Swapping side chains on a minibinder for an ASCH domain protein

The target was an ASCH domain-containing protein from Candidatus Kentron sp. LFY, possibly just one domain of it: MRRISCHKTIDQVEIGTKTVTRRNGWKHARPGDLLLIVDKIRTRERVRGLAIVRVVKVTREPLLAITDEEVAREGFAGKSTEWFITMFTRDFVCTRDDMVTRVEWRYLWRSGKRKYEAKRVARRIGQFFEASTLQSMA

The starting design was an 86-residue minibinder: QNFDMTPAEAREVLQYLAQMAGLLPHDGGEDDDEPAAPEEDPGYQAMVLDMLIEMLESALEEVTNPAMKAYFERRLEIYKARRAAQ

Co-folded model of the target and the binder:
């Protein structure tokens, strides 16, 4: 089962404005995957679950191909592409020419709407069970 | 507000969280820049159990079918017992 950390974009994950992430690895990510987004990994401190998402698109592209629109979708609205590339190459110890995995997702559950989204999940589960029960009674 | 989850997806979310909490087998997966090491972090299991418990408690507020209510109550009892052991 997969989890992914979004240490620098916690707020943007919690409210759902971050819809893409670039990673140096993750070459086996596929559309349809479920991911648990967390605030941090490899720590003894308490980890926060931020969101549950479904991957809708996975592509490979050069890091330097990122656009201003994509920087905003990464959760860094107002930052330049050069800022993002500098931050990324520093954090992942790579170059601007390196191929990166671009993962795009849709939100299933978000901590910024925790109670509201929990109720929506409960209704959908209830609908599933009611449909299954009616079928078995036939 | 793009909350477009189907009833089947809701079941998948609960199974996924149960797997992450160590209640069901899972195949593991790649983590961002993480070395290949076992994921037996009790803090993760506790966090995921808290998410499951919250979802099921909210479900009990909405459900009216007695069979579904009994199912949610059984799952909630299991998850709360496991959480208390953390």

The site on the target spanned strands carrying Leu34, Leu36, Ile52, Arg54, Arg106, Leu108 and Trp109, nearby loops, and a helical stretch from Arg114 to Thr133. The binder met it with three helices and parts of its loops. Every structure and effect described here was computed, and none was measured. Swaps always refer to the binder.

1. The first swap was Tyr16Phe, in helix 1. The tyrosine lay against target Met1, Leu34, Leu35 and Leu36 and hydrogen-bonded to the backbone of Arg2 and Leu36. After the swap, the binder was predicted to hold the target more tightly. Phenylalanine kept the leucines and packed against target Arg2 and Ile52, suggesting that this greasy patch suited a plain ring better than one with a hydroxyl. The swap was kept.

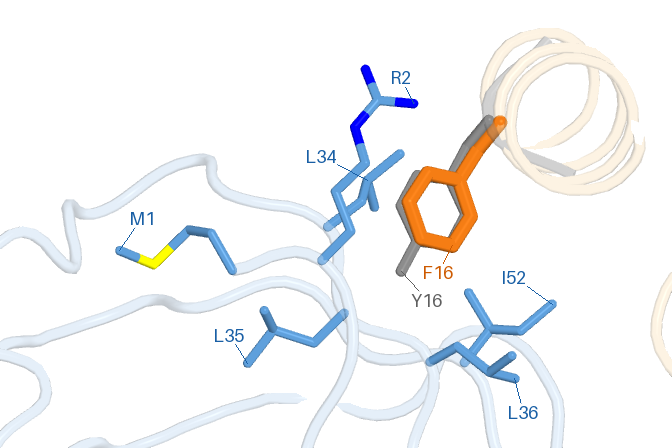
Tyr16Phe beside target Arg2, Leu34, Leu35, Leu36 and Ile52, with the old side chain gray, the new one orange and target residues blue. Dashes in these pictures mark polar contacts in a single prediction; the text goes by what most predictions agree on, which may be fewer bonds.

2. Pro7Ala and Phe16Ile came together. Pro7, in helix 1, rested on target Arg124, Gln127 and Phe128, and Phe16 on the leucine patch. In silico, the pair looked like a downgrade. The binder shifted, leaving Ala7 with only target Phe128 and Ile16 with only Met1. Either loss could have been responsible.

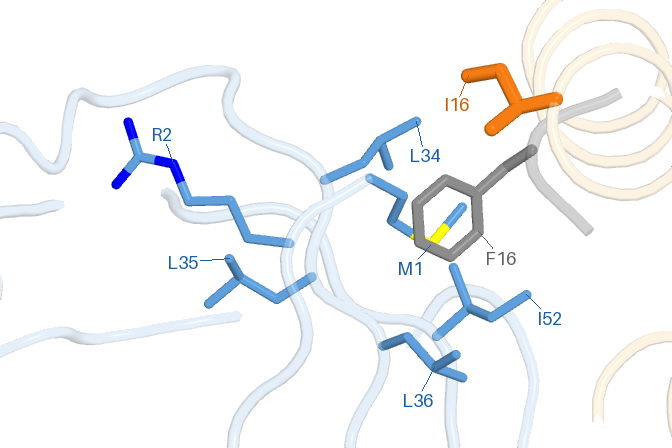
Phe16Ile with target Met1, Leu34, Leu36 and Ile52.

3. Glu9Leu changed a helix 1 glutamate that formed salt bridges with target Arg54 and Arg106. The variant's predicted affinity decreased. Leucine found target Leu108, but that nonpolar contact apparently could not replace a negative charge paired with the arginines.

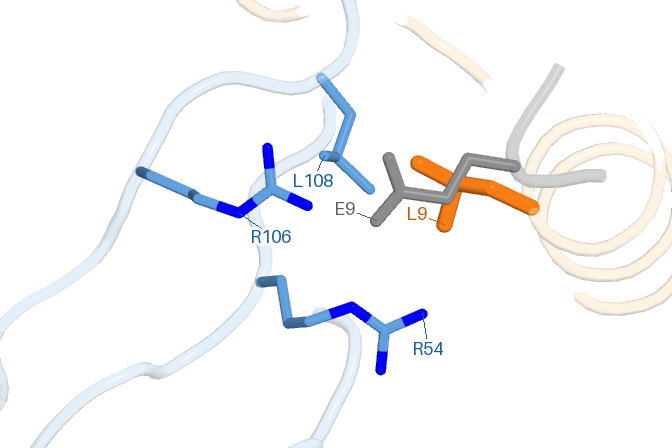
Glu9Leu with target Arg54, Arg106 and Leu108.

4. This variant combined Leu17Tyr and Met20Gln in helix 1 with Met47Tyr in helix 2. Leu17 had touched target Ile52, Met20 had touched Arg2 and Leu36, and Met47 had touched Val47 and Gly49. Set against the best design so far, its modelled affinity came out far behind. Tyr17 added target Trp109 and Tyr47 hydrogen-bonded to the Gly49 backbone, but Gln20 only grazed Arg3. The binder moved and lost packing on target Leu34 and Leu36, perhaps because bulkier, more polar side chains fitted this surface poorly.

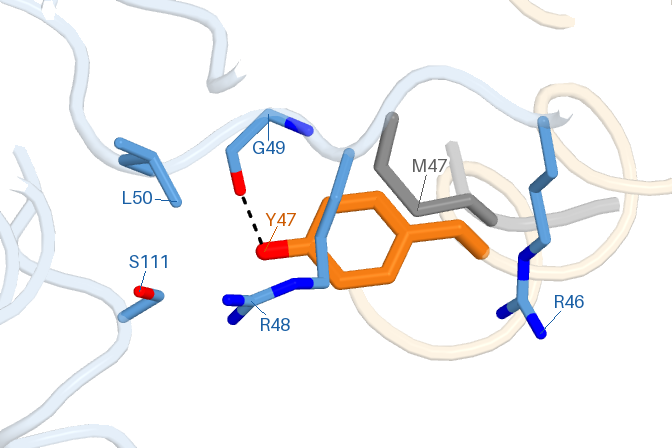
Met47Tyr near target Arg48 and Gly49, with the old binder laid onto the new pose.

5. Phe72Tyr added a hydroxyl to a helix 3 ring that sat on target Ala122 and Ile125. It was expected to leave affinity intact, and was not kept. Tyr72 had no lasting contact, and as the binder shifted, its Met5 lost contacts while its Glu12 and Val13 reached target Leu34. The gains may have offset the losses.

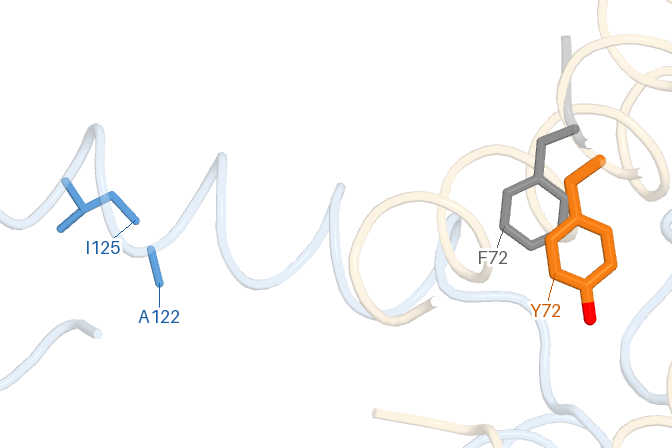
Phe72Tyr with target Ala122 and Ile125.

6. Phe16Leu replaced the ring lying on target Arg2, Leu34, Leu35, Leu36 and Ile52. The modelled binder held on more loosely than the best design so far. In a shifted pose, leucine reached only target Met1 and Leu34. Being hydrophobic seemed insufficient here without the breadth of a ring.

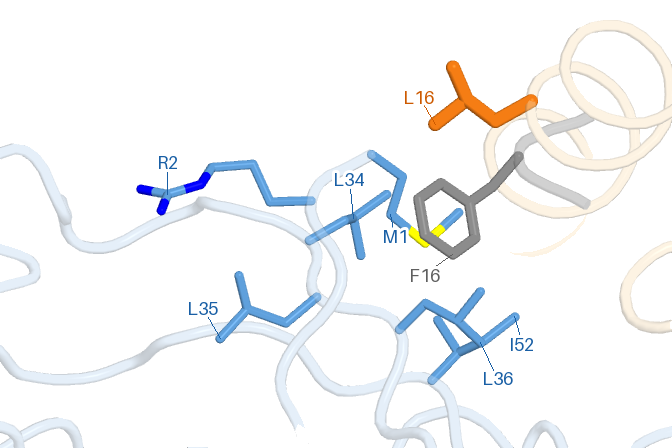
Phe16Leu with target Met1, Leu34, Leu36 and Ile52.

7. Next came Gln1Ala, Ala10Met and Glu39Thr. Only Ala10, in helix 1, had a steady contact, against target Arg124 and Ile125. The computed result was a wash, and the swaps were dropped. None of the new residues settled on the target. The binder moved, its Met5 losing contacts as its Glu54 gained target Trp109 and Ser111, possibly an even trade.

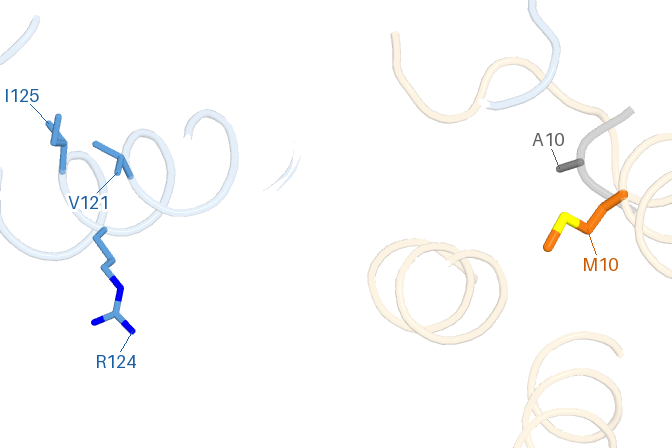
Ala10Met with target Val121, Arg124 and Ile125.

8. Pro7Ile was paired with Phe16His, changing the proline on target Arg124, Gln127 and Phe128 and the ring on the leucine patch. Predicted affinity fell. The binder shifted, Ile7 lost target Arg124, and His16 touched only Met1. A smaller, polar ring plausibly suited the leucines poorly, though its effect could not be separated from that of Ile7.

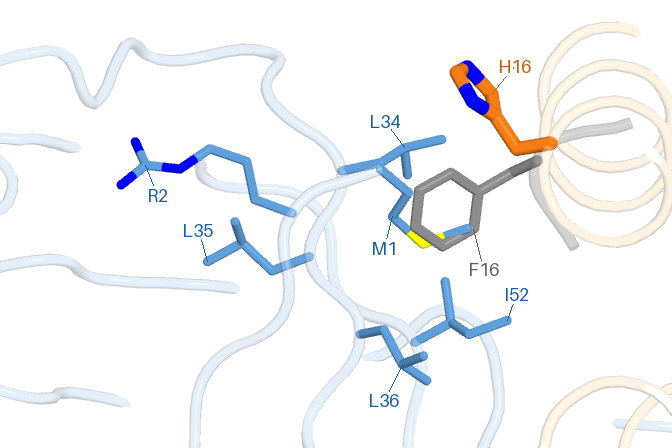
Phe16His with target Met1, Leu34, Leu36 and Ile52.

9. Ala8Gln lengthened a helix 1 residue that just brushed target Phe128. Its computed affinity came out ahead of the best design so far. Glutamine made the same glancing contact, so the contacts did not explain the gain. Gln8 was carried forward alongside Phe16.

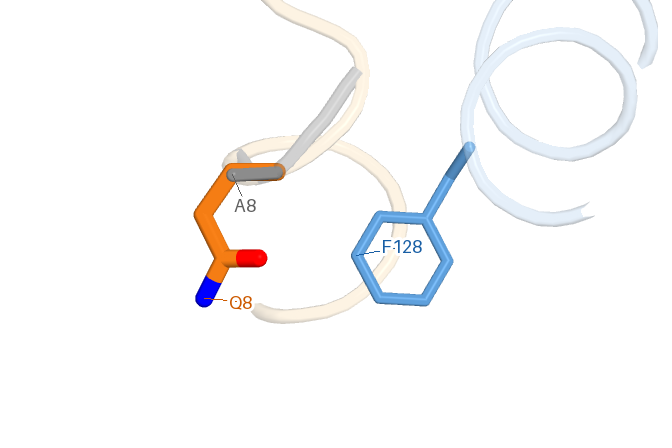
Ala8Gln with target Phe128.

10. Glu9Met, Asp33Phe and Tyr44Phe were made together. Glu9 paired with target Arg54 and Arg106, the binder's loop residue Asp33 skimmed Trp26, and Tyr44 in helix 2 lay on Arg3 and Leu36. The set was expected to lower affinity. Phe44 kept its partners and Phe33 reached target Met1, His28 and Ala29, but Met9 merely leaned on Arg54. Binder Asp4 also lost salt bridges to target Arg120 and Arg124. Lost charge pairing was a likely cause, in line with Glu9Leu.

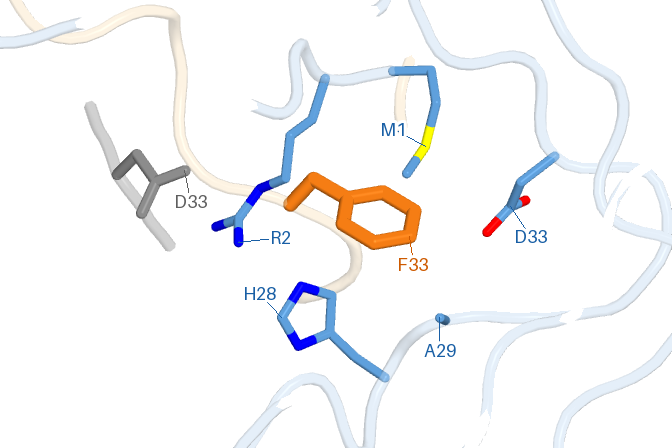
Asp33Phe near target Met1, His28 and Ala29, with the old binder laid onto the new pose.

11. This variant carried Phe3Val and Met5Trp in the opening loop and Glu54Tyr in helix 2. Phe3 had rested on target Arg106, and Glu54 had formed a salt bridge with Arg114. Met5 had touched target Leu108, Arg120 and Val121 and hydrogen-bonded through its backbone to Arg124. The predicted hold on the target became much looser. Val3 hardly reached Arg106, Trp5 traded the Arg124 bond for one to the Leu108 backbone, and Tyr54 lay on Trp109 and Ala118 without a salt bridge. Any of these might have contributed.

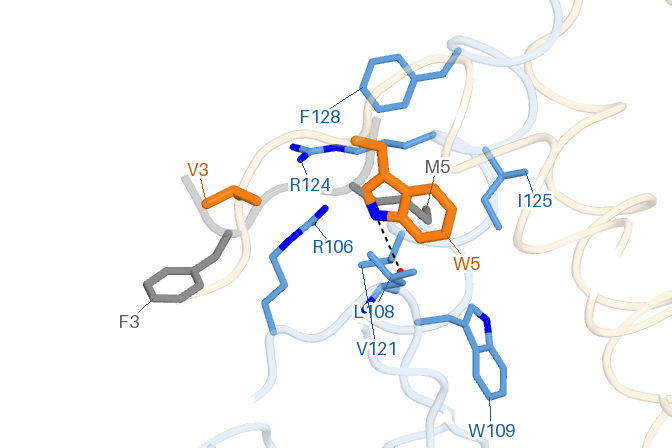
Met5Trp and Phe3Val with target Arg106, Leu108, Val121 and Arg124.

12. Asn2Asp, Met51Ile and Val63Ala followed. Met51, in helix 2, touched target Leu36 and Trp109, while the other two sat in loops without steady contacts. In silico, this looked like an upgrade, and all three were kept. Asp2 made a backbone hydrogen bond to target Arg120, Ile51 retained only Trp109, and Ala63 stayed clear. Extra negative charge near the arginines may have helped, but no swap was tested alone.

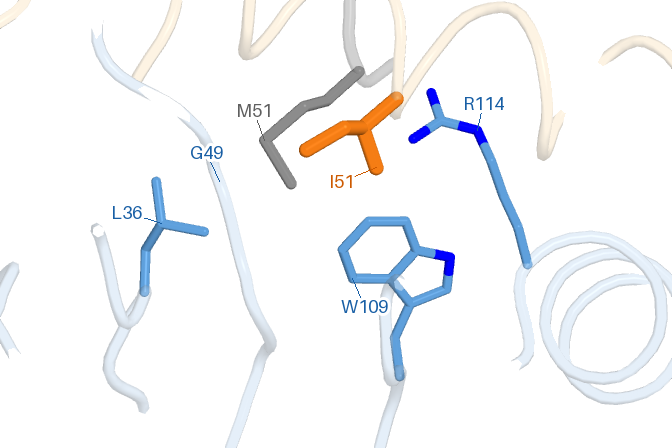
Met51Ile with target Leu36 and Trp109.

13. Pro7Leu, Asp33Trp and Met68Tyr came next. Pro7 sat on target Arg124, Gln127 and Phe128, and Met68 in helix 3 on Gly126 and Phe129. Binder Asp33 now touched target Gly25 and Trp26, hydrogen-bonding to the latter's backbone. Modelled affinity decreased. Leu7 kept the proline's partners, Tyr68 lost Gly126, and Trp33 spread over target Arg2, Trp26, Ala29, Asp33 and Leu35 without that hydrogen bond. The broader contact did not rescue the set, and no single cause stood out.

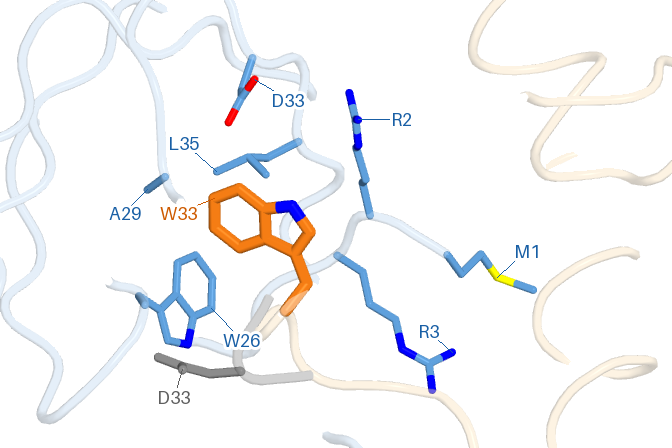
Asp33Trp near target Arg2, Trp26, Ala29 and Leu35, with the old binder laid onto the new pose.

14. Arg11Leu changed a helix 1 residue lying against target Phe128. Predicted affinity came out even with the best design so far, which kept its arginine. Leucine lay against the same ring, suggesting that this contact needed a stretch of hydrocarbon more than a charge.

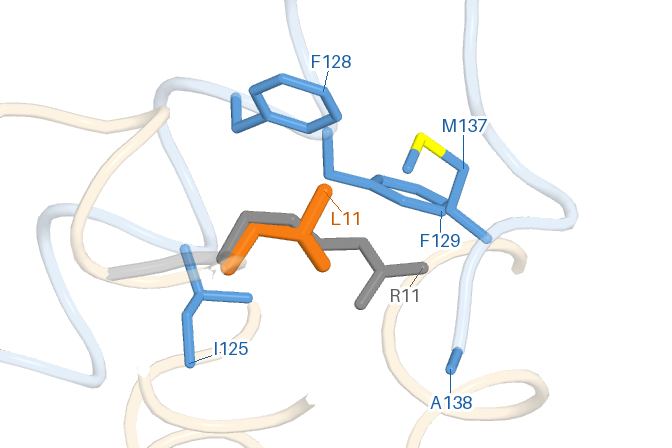
Arg11Leu with target Ile125, Phe128 and Phe129.

15. Met5Leu altered the loop residue nestled among target Leu108, Arg120, Val121 and Arg124. It was expected to leave affinity about where it was, and was not adopted. Leucine preserved those contacts and the backbone bond to Arg124, so a similarly sized aliphatic side chain seemed to serve equally well.

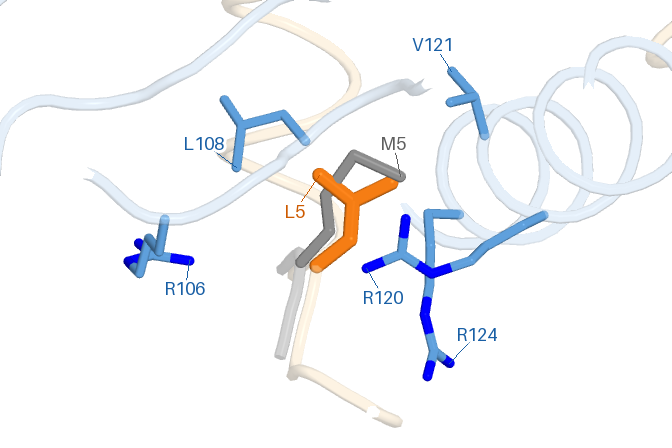
Met5Leu with target Leu108, Arg120, Val121 and Arg124.

16. Val48Trp enlarged a helix 2 residue that only grazed target Leu36. Afterwards, the binder was predicted to hold on more loosely. Tryptophan reached target Leu36, Gly49 and Trp109, but binder Phe16 lost target Leu34 and binder Tyr44 lost target Arg3. The large ring probably made its contacts at its neighbors' expense.

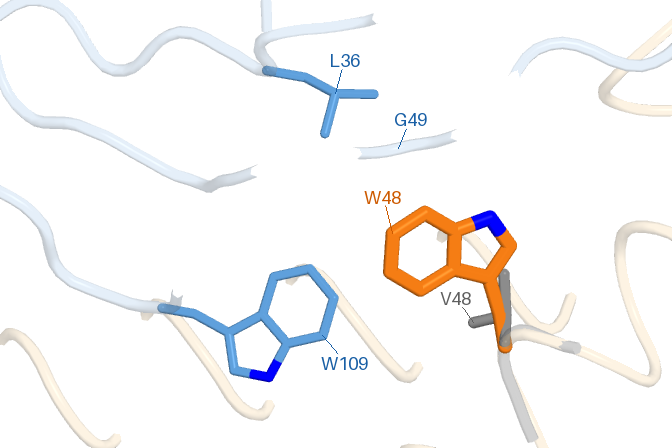
Val48Trp near target Leu36, Gly49 and Trp109, with the old binder laid onto the new pose.

17. Gly28His and Ser58Phe were introduced together. Gly28 sat in a loop with no steady contact, and Ser58, in helix 2, touched target Ala118. The pair looked like an upgrade in the computation, and both were kept. His28 stayed off the target, while Phe58 covered target Lys115, Ala118 and Lys119. A ring lying across the alanine and the lysines' hydrocarbon stems was a plausible reason, though Ser58Phe was never tried alone.

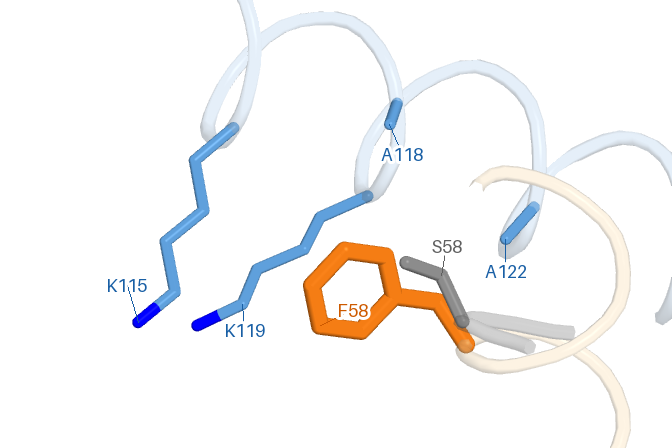
Ser58Phe with target Lys115, Ala118 and Lys119.

18. Phe16Asp put a carboxylate in place of the ring on target Leu34, Leu35, Leu36 and Ile52. Predicted affinity dropped. Aspartate touched only target Met1, presumably being too short and too charged to lie on the hydrophobic patch.

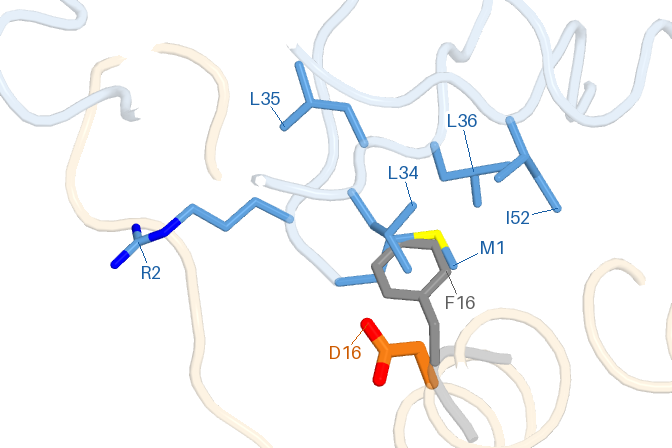
Phe16Asp with target Met1, Leu34, Leu36 and Ile52.

19. Gly43Ala added a methyl group to a helix 2 position with no steady contact. Its modelled affinity came out level with the best design so far, and it was not kept. Alanine just skimmed target Glu45 and Val47, probably too lightly to matter.

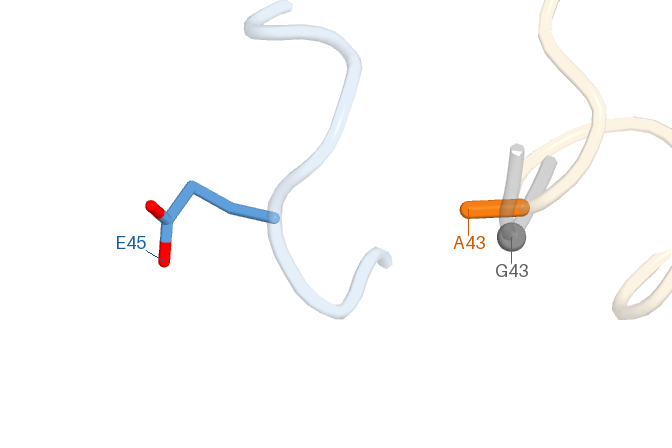
Gly43Ala with target Glu45.

The best design overall was variant 17, carrying Asn2Asp, Ala8Gln, Tyr16Phe, Gly28His, Met51Ile, Ser58Phe and Val63Ala. It was predicted to bind far better than the start, with a confidently modelled interface: QDFDMTPQEAREVLQFLAQMAGLLPHDHGEDDDEPAAPEEDPGYQAMVLDILIEMLEFALEEATNPAMKAYFERRLEIYKARRAAQ

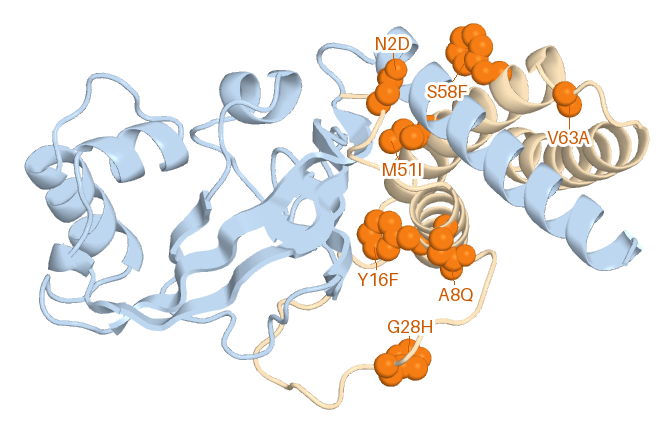
The final complex, with the target pale blue, the binder pale orange and side chains that differ from the start as orange spheres.

For this target, the predictions favored nonpolar packing flanked by acidic side chains that meet its arginines. The clearest preference was phenylalanine at binder position 16, on target Leu34, Leu35, Leu36 and Ile52. It beat tyrosine, leucine and aspartate directly, and variants with isoleucine or histidine there also fell behind. Position 9 favored glutamate, paired with target Arg54 and Arg106. In the final model, binder Glu12, Glu54 and Glu62 made further salt bridges, to target Arg54, Arg114 and Arg123 respectively.

Along the target's helical stretch, methionine or leucine suited binder position 5, and arginine or leucine suited position 11. Phe58 and Ile51 each arrived in an improved set, and Gln8 helped for no visible reason. Binder Pro7, Leu17, Met20 and Met47 also carried the interface, and every variant replacing them fared worse, though always with other swaps present. Met68, Tyr71 and Phe72 of the binder covered target Phe129, with tyrosine tolerated at 72.

The predictions argued against shrinking or adding polarity to the ring at 16, removing the charge at 9, and crowding position 48 with tryptophan. A larger side chain often touched more of the target without any predicted benefit, so new contacts need weighing against those they displace.